The target is a GIY-YIG nuclease family protein.

Target sequence: MAKEYFVISVNHTTRHNRYIILWAENDAGYCGRIEAAGRYAEDRILSHLRYYNSGCDTVAVPCEVLERFAEPVEKKFFDTEGGKWVINCRKNWLEILKHTICKPQHKPEPEYKGSRRKQEA

Starting binder sequence: QKFSKKTLEVIKEIEELLKKYPIAQLIPNISKFNPDIVTIFIEFPDGASALIKIGENEKEKIKKLKEYVSQ

Modelled complex:
Amino acid sequence: MAKEYFVISVNHTTRHNRYIILWAENDAGYCGRIEAAGRYAEDRILSHLRYYNSGCDTVAVPCEVLERFAEPVEKKFFDTEGGKWVINCRKNWLEILKHTICKPQHKPEPEYKGSRRKQEA
Amino acid sequence: QKFSKKTLEVIKEIEELLKKYPIAQLIPNISKFNPDIVTIFIEFPDGASALIKIGENEKEKIKKLKEYVSQ
Repeated sequence: MAKEYFVISVNHTTRHNRYIILWAENDAGYCGRIEAAGRYAEDRILSHLRYYNSGCDTVAVPCEVLERFAEPVEKKFFDTEGGKWVINCRKNWLEILKHTICKPQHKPEPEYKGSRRKQEA
Repeated sequence: QKFSKKTLEVIKEIEELLKKYPIAQLIPNISKFNPDIVTIFIEFPDGASALIKIGENEKEKIKKLKEYVSQ
């Protein structure tokens, strides 16, 4: 089977987000539910690692990794029709970071409830 | 990554609507490999969300957002 990847937004997933933010297909924005997320071909990810797997903004992981954690959610607002979402928590981030396509350019520092707050001036 | 004047006006309108939701996210985006594709993602902390595609559905989505926040 050809390997496909989700691109995860590290920089836009904040400690206030209940769910991890994913990229939509073709770099065309973001989504929460995995059914709406873009499934990126491995060669596309590898051709642009500083964009899709920068570490500070993005990490790319095999789709099956997130699909193991995704949980059904019933939420009704605009395009939120339910579906499977990945909870923004330490356990899920630890597993995600074990399975990035390769070592990111910069060390990912994800935010989730209970994570260390970044310094604010 | 330059947003058109029209897109900036839409962003400002949405920001005004979201004032009572200070931790809601509004994330504008221009596709790197398809720069004609411009989107705005809105997400509330509980996961309620919408993806707005400029030039396609912004008026409908803004109308629904107004109805949501006025309740």

All structures and outcomes described here come from computational prediction, and no affinity has been measured.

The first round combines p.Ile37Leu, p.Phe41His and p.Ser49Leu, and is expected to reduce affinity sharply. In the starting binder, loop residue Ile37 rests on target Ala28, strand residue Phe41 lies against target Ile21, Tyr30 and Cys31, and Ser49 only grazes the target around Phe77 and Trp85. The variant has no reliably modelled binding mode, so the responsible replacement cannot be identified. The starting design remains the incumbent, the best so far.

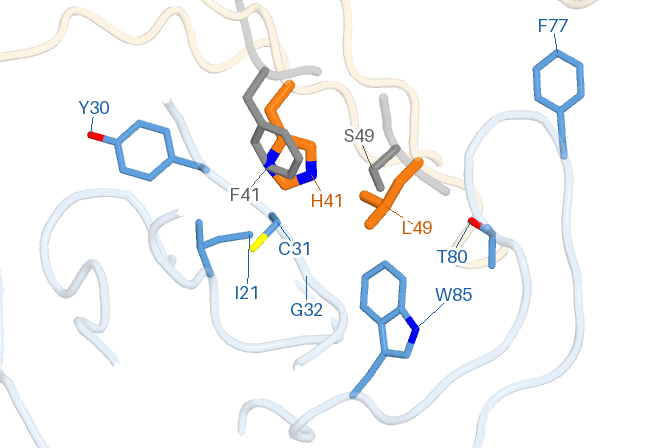
Binder replacements p.Ser49Leu and p.Phe41His near target Ile21, Tyr30, Phe77 and Trp85, with old side chains in gray, new ones in orange and target residues in blue. The close-ups each come from a single predicted structure, whose polar contacts are dashed; the text counts only contacts that most of the models share.

In round two, p.Glu43Tyr is expected to enhance affinity greatly. The glutamate, on the binder's second strand, hydrogen-bonds to target Asn17 and touches Ile21. Tyrosine packs against both and hydrogen-bonds to the backbone of target Tyr19. Its ring probably covers this partly nonpolar surface better while still offering a polar tip. The variant becomes the incumbent.

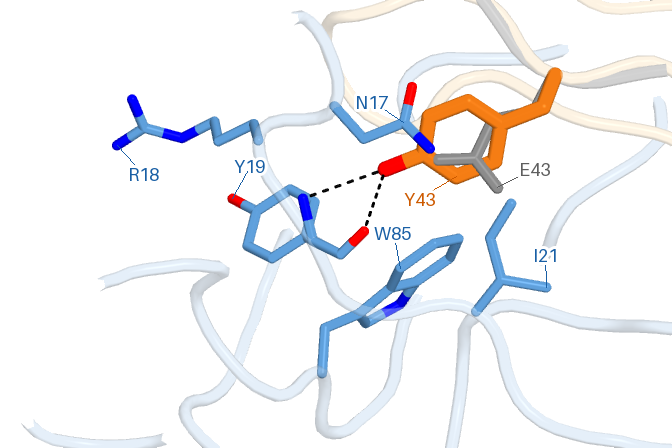
Binder p.Glu43Tyr with target Asn17, Tyr19 and Ile21.

Round three pairs p.Asn29Asp with p.Ala50Ile, for an expected reduction in affinity. On the binder's first strand, Asn29 hydrogen-bonds to the backbone of target Asp27 and contacts Gly29 and Tyr30. Aspartate, which lacks the amide hydrogen-bond donor, keeps only Tyr30. On the third strand, Ile50 loses the contact that alanine makes with target Asp79, and binder Lys61 stops packing there too. Either replacement could be responsible, and neither is kept.

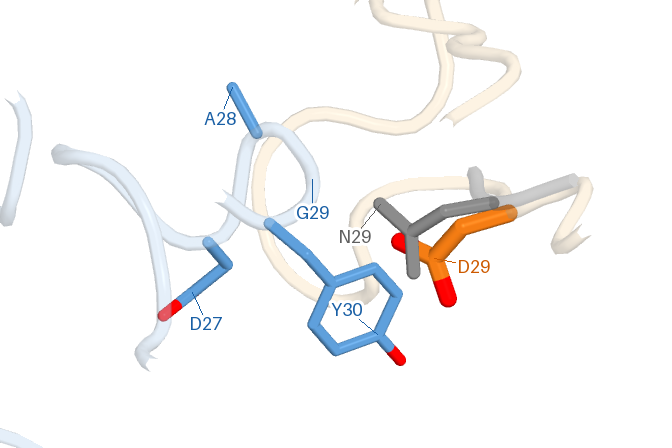
Binder p.Asn29Asp with target Asp27, Gly29 and Tyr30.

Affinity is also expected to fall with p.Leu51Phe in round four. This third-strand position still touches target Gly29 and adds a backbone hydrogen bond to target Asp79. However, binder Ser31 no longer packs on target Asp27, and binder Phe33 leaves target Tyr52. The larger ring may shift the binder at the expense of that loop, and leucine stays.

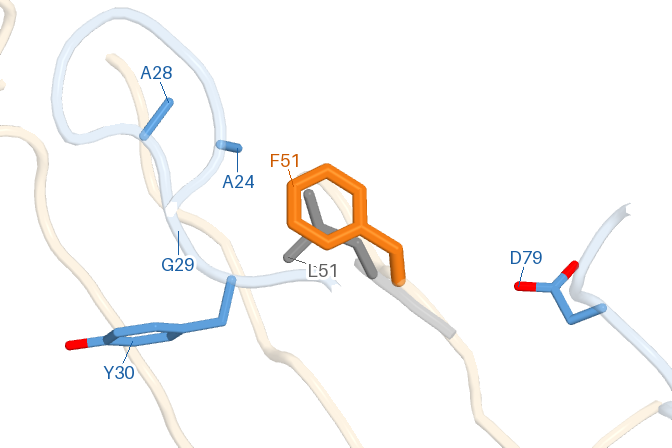
Binder p.Leu51Phe with target Ala24, Gly29 and Asp79.

Round five introduces p.Gly47Ala, which is expected to reduce affinity. The added methyl group, at the start of the third strand, turns a glancing approach to target Tyr19 and Trp85 into packing. Meanwhile, the backbone hydrogen bond between binder Pro45 and target Arg18 disappears, as do the contacts of binder Tyr43 with target Ile21 and binder Phe33 with target Tyr52. Glycine may permit a turn or close fit that these neighbours need, and it is retained.

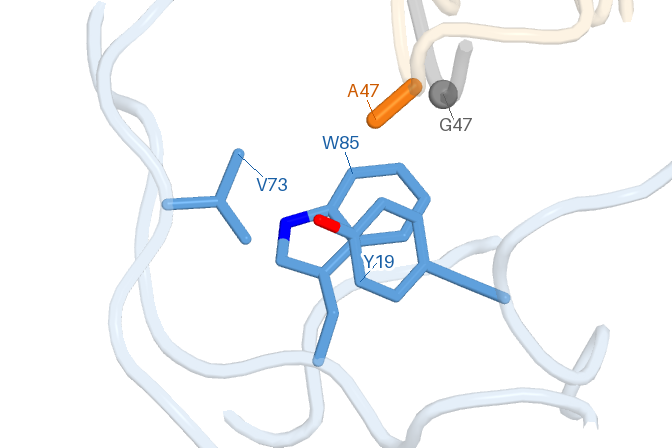
Binder p.Gly47Ala with target Tyr19 and Trp85.

Together, p.Asn34Leu and p.Tyr68Leu are expected to reduce affinity in round six. In the binder's loop, Leu34 packs against target Asn26, which asparagine hardly reaches. On the second helix, position 68 exchanges target Phe78 for Phe77. Losing an aromatic pairing could matter, as could placing leucine beside a polar residue, but the effects are not separated. The incumbent stands.

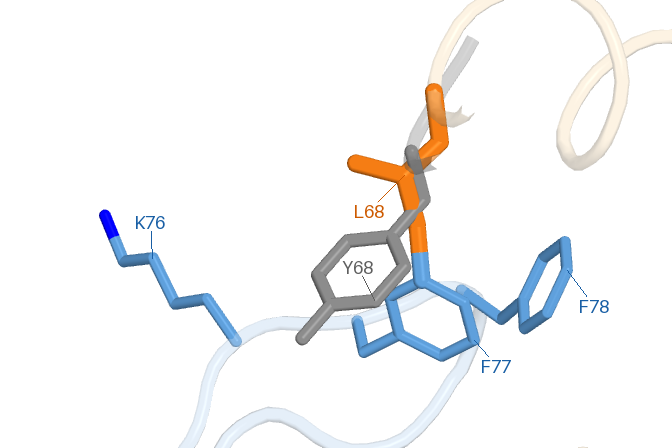
Binder p.Tyr68Leu with target Phe77 and Phe78.

Round seven tests p.Asn29Trp, and affinity is expected to decrease. Tryptophan preserves the asparagine's contacts, including the bond to the target Asp27 backbone, and also reaches target Trp23 and Tyr51. Nearby, binder Ser31 loses its hydrogen bond to the backbone of target Asn26. The bulky ring may disturb the local fit, although the contacts explain the result only in part. It is not carried forward.

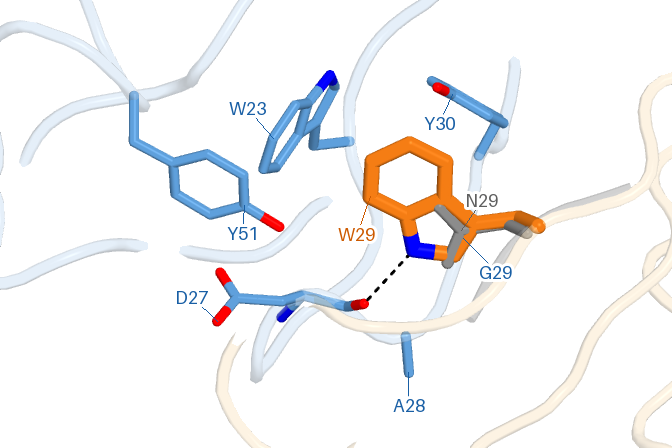
Binder p.Asn29Trp with target Trp23, Asp27, Tyr30 and Tyr51.

The eighth round brings p.Lys32Leu, p.Gly47Tyr and p.Lys64Ser, a set expected to reduce affinity. Leu32 keeps the loop's contact with target Tyr51 and adds a backbone hydrogen bond to it. Tyr47 reaches target Arg18, Tyr19 and Lys76, and Ser64 on the second helix settles against target Phe78, which lysine only brushes. Yet binder Pro45 again loses its backbone bond to target Arg18. The parallel with round five points to position 47 without proving it, and the set is dropped.

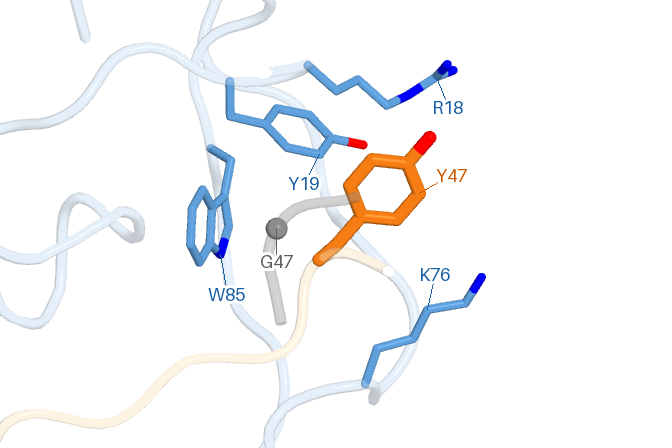
Binder p.Gly47Tyr with target Arg18, Tyr19 and Lys76.

Lower affinity is expected from round nine, which joins p.Asn29Asp, p.Ile42Val and p.Ser49Gly. Asp29 again gives up target Asp27 and Gly29, and a negative charge so near Asp27 may itself be unfavourable. Binder position 42 has no persistent target contact before or after, position 49 remains barely in touch, and binder Thr39 loses its packing on target Ala28. Aspartate is a plausible but unisolated cause, and the incumbent is unchanged.

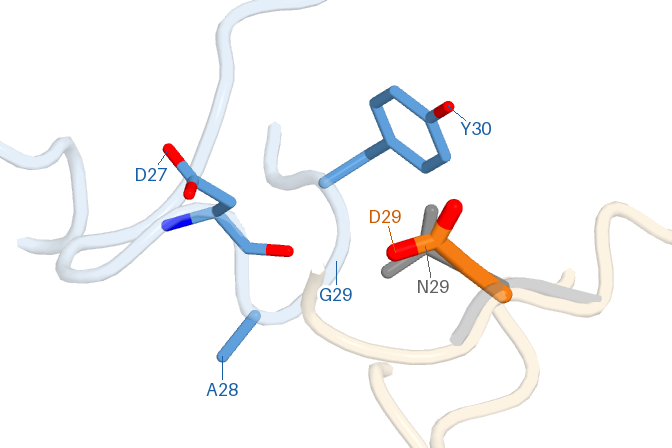
Binder p.Asn29Asp with target Asp27, Ala28, Gly29 and Tyr30.

In round ten, p.Asn29Glu with p.Lys61Ala is expected to reduce affinity. Glutamate hydrogen-bonds to target Tyr30 but leaves Asp27 and Gly29, and binder Ser31 loses hold of target Asn26 and Asp27. On the second helix, alanine removes the salt bridge and packing between Lys61 and target Asp79. Both replacements make the binder more negative near target aspartates, which a new contact between binder Thr39 and target Gly29 apparently cannot offset. Neither is adopted.

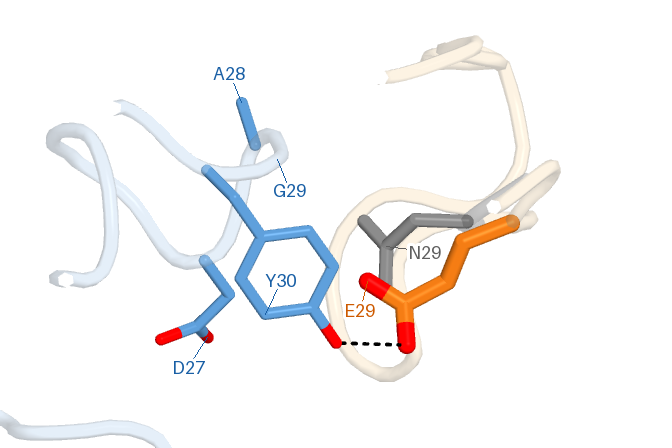
Binder p.Asn29Glu with target Asp27, Gly29 and Tyr30.

Round eleven makes the single replacement p.Ser49Val, with a large expected reduction in affinity. The serine, on the third strand, only skims target Phe77, Asp79, Thr80 and Trp85, yet with valine no dependable complex is predicted. There may be too little room for a branched, nonpolar side chain, which would also fit the result with leucine in round one. Serine stays.

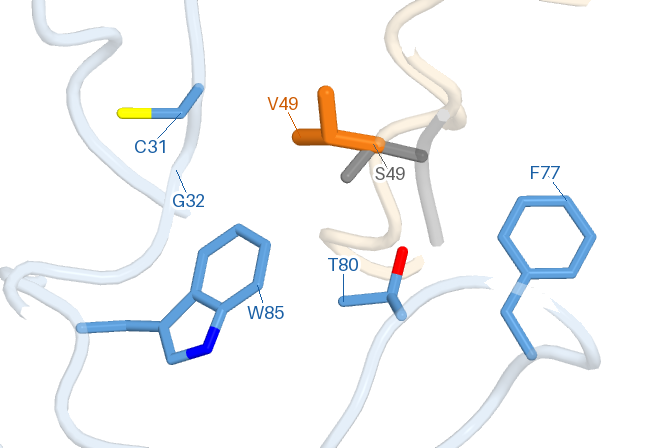
Binder p.Ser49Val, laid onto the earlier design's pose, with target Phe77, Thr80 and Trp85.

Combining p.Ile27Thr and p.Leu51Phe in round twelve is expected to reduce affinity steeply. Thr27, on the first strand, still meets target His12 and Tyr30, but offers less nonpolar surface than isoleucine. Phe51 behaves much as before, now also touching target Ala24, and binder Phe33 again leaves target Tyr52. Because the decline exceeds that of p.Leu51Phe alone, threonine probably adds a cost. The incumbent holds.

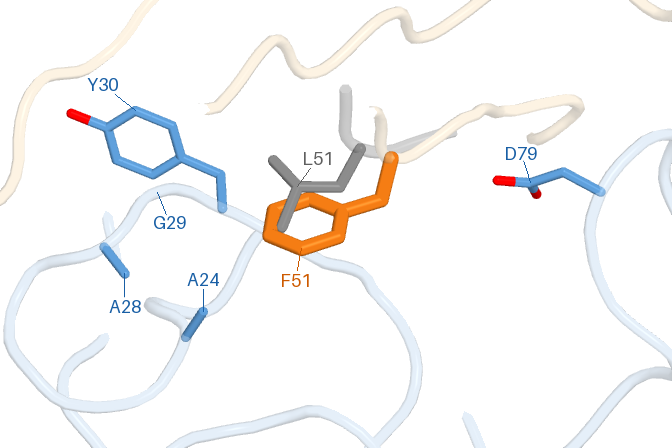
Binder p.Leu51Phe with target Ala24, Gly29 and Asp79.

In round thirteen, p.Ile27Phe is expected to reduce affinity. Phenylalanine contacts the same target His12 and Tyr30, but binder Asn29 loses its packing on Tyr30. Taken with the threonine result, this suggests that the site suits isoleucine's shape as well as its hydrophobicity, and isoleucine is kept.

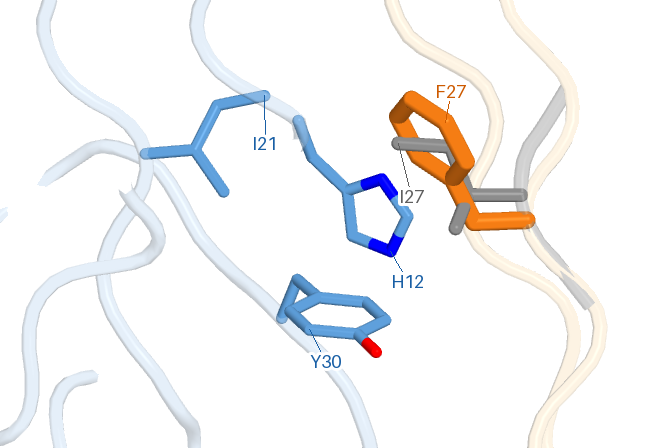
Binder p.Ile27Phe with target His12, Ile21 and Tyr30.

Round fourteen alters the second helix with p.Lys64Glu and p.Leu65Ile, and a drop in affinity is expected. Position 65 still packs on target Phe78, while position 64 loses its faint contact with target Asp79. Binder Leu51 gains a backbone hydrogen bond to Asp79, but binder Lys61 stops packing against it. Charge repulsion or isoleucine's poorer fit in a helix could contribute, and the pair is discarded.

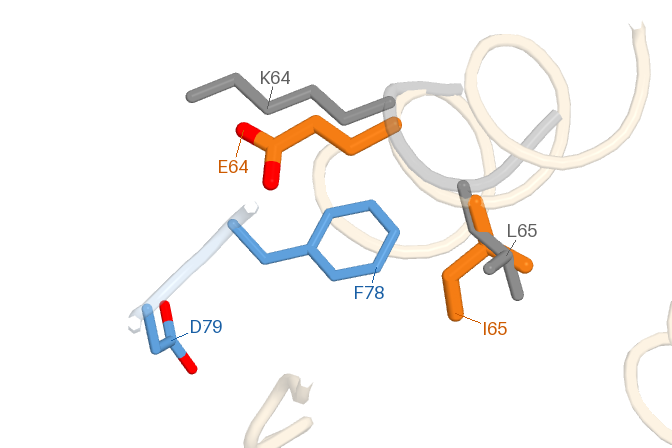
Binder p.Lys64Glu and p.Leu65Ile with target Phe78 and Asp79.

Round fifteen combines p.Val10Ile, p.Ser31Pro and p.Phe41Tyr, and is expected to enhance affinity. Tyr41 preserves the ring's packing on target Ile21, Tyr30 and Cys31 and adds a hydrogen bond to the backbone of target Gly32. Pro31 gives up the bond to target Asn26 but stays against Asp27, perhaps stiffening the loop. Position 10, on the first helix, makes no lasting target contact either way.

Elsewhere, binder Lys32 gains a backbone bond to target Tyr51, and binder Thr39 replaces Asn29 in contact with target Gly29. Binder Phe33 leaves target Tyr52, so that contact appears dispensable. The new hydroxyl is an attractive explanation, but no replacement is isolated, and all three pass into the new incumbent.

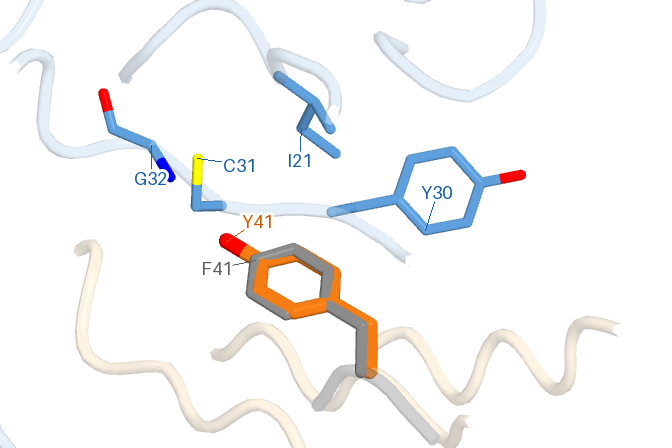
Binder p.Phe41Tyr with target Ile21, Tyr30, Cys31 and Gly32.

In round sixteen, p.Ile23Tyr and p.Asn34His are together expected to enhance affinity. Tyr23, in a binder loop, keeps the contact with target His16, now through an aromatic ring. His34 turns a marginal approach into a hydrogen bond with target Asn26 and packing on Asn26 and Asp27. Unlike the leucine of round six, histidine can offer this polar surface a bonding partner. The credit cannot be divided, and both are kept.

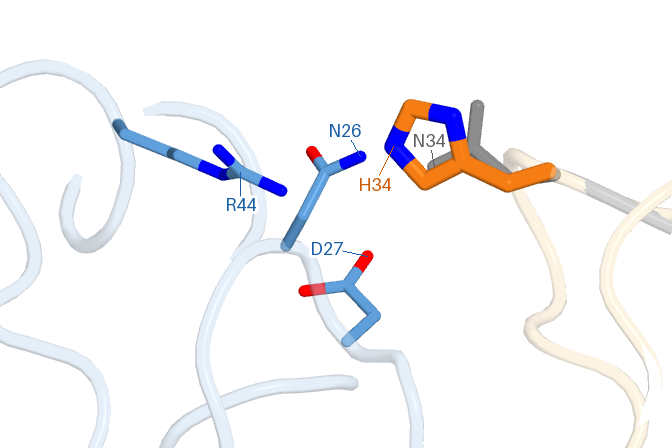
Binder p.Asn34His with target Asn26, Asp27 and Arg44.

This last incumbent is the best design overall, carrying p.Val10Ile, p.Ile23Tyr, p.Ser31Pro, p.Asn34His, p.Phe41Tyr and p.Glu43Tyr. Its interface is modelled with confidence, and its affinity is expected to be much higher than that of the starting binder.

Final binder sequence: QKFSKKTLEIIKEIEELLKKYPYAQLIPNIPKFHPDIVTIYIYFPDGASALIKIGENEKEKIKKLKEYVSQ

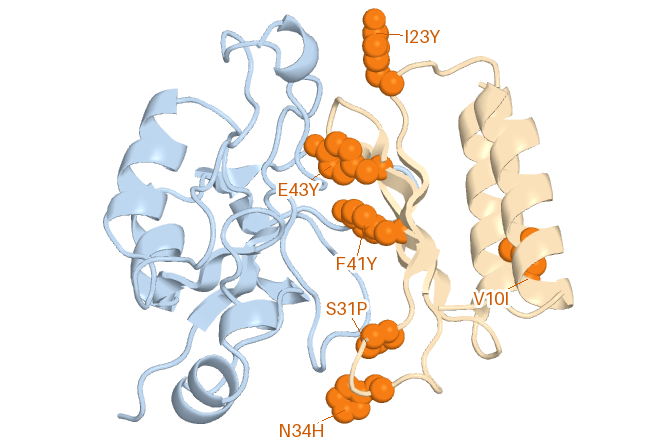
The whole final complex, with the target in pale blue, the binder in pale orange and side chains that differ from the start as orange spheres.

For this target, the predictions favor aromatic side chains with polar tips at binder positions 41 and 43, covering target Ile21 and bonding to the backbone at Gly32 and Tyr19. Tyr43 has the clearest support. On the first strand, they favor isoleucine at 27 against target His12 and Tyr30, and a small neutral amide at 29 for the Asp27 backbone. Tyr23, Pro31 and His34 suit the loops, although each is supported only in combination. At target Phe78 and Asp79, the favored design offers nonpolar packing from Ala50, Leu65 and Tyr68, and salt bridges from Lys61 and Lys64.

The predictions argue for keeping glycine at binder position 47 and serine at 49, and against large rings at 27, 29 and 51 or acidic residues near target Asp27 and Asp79. Added contacts are often not enough to enhance expected affinity when they displace those a neighbour already makes, particularly the backbone bond between binder Pro45 and target Arg18.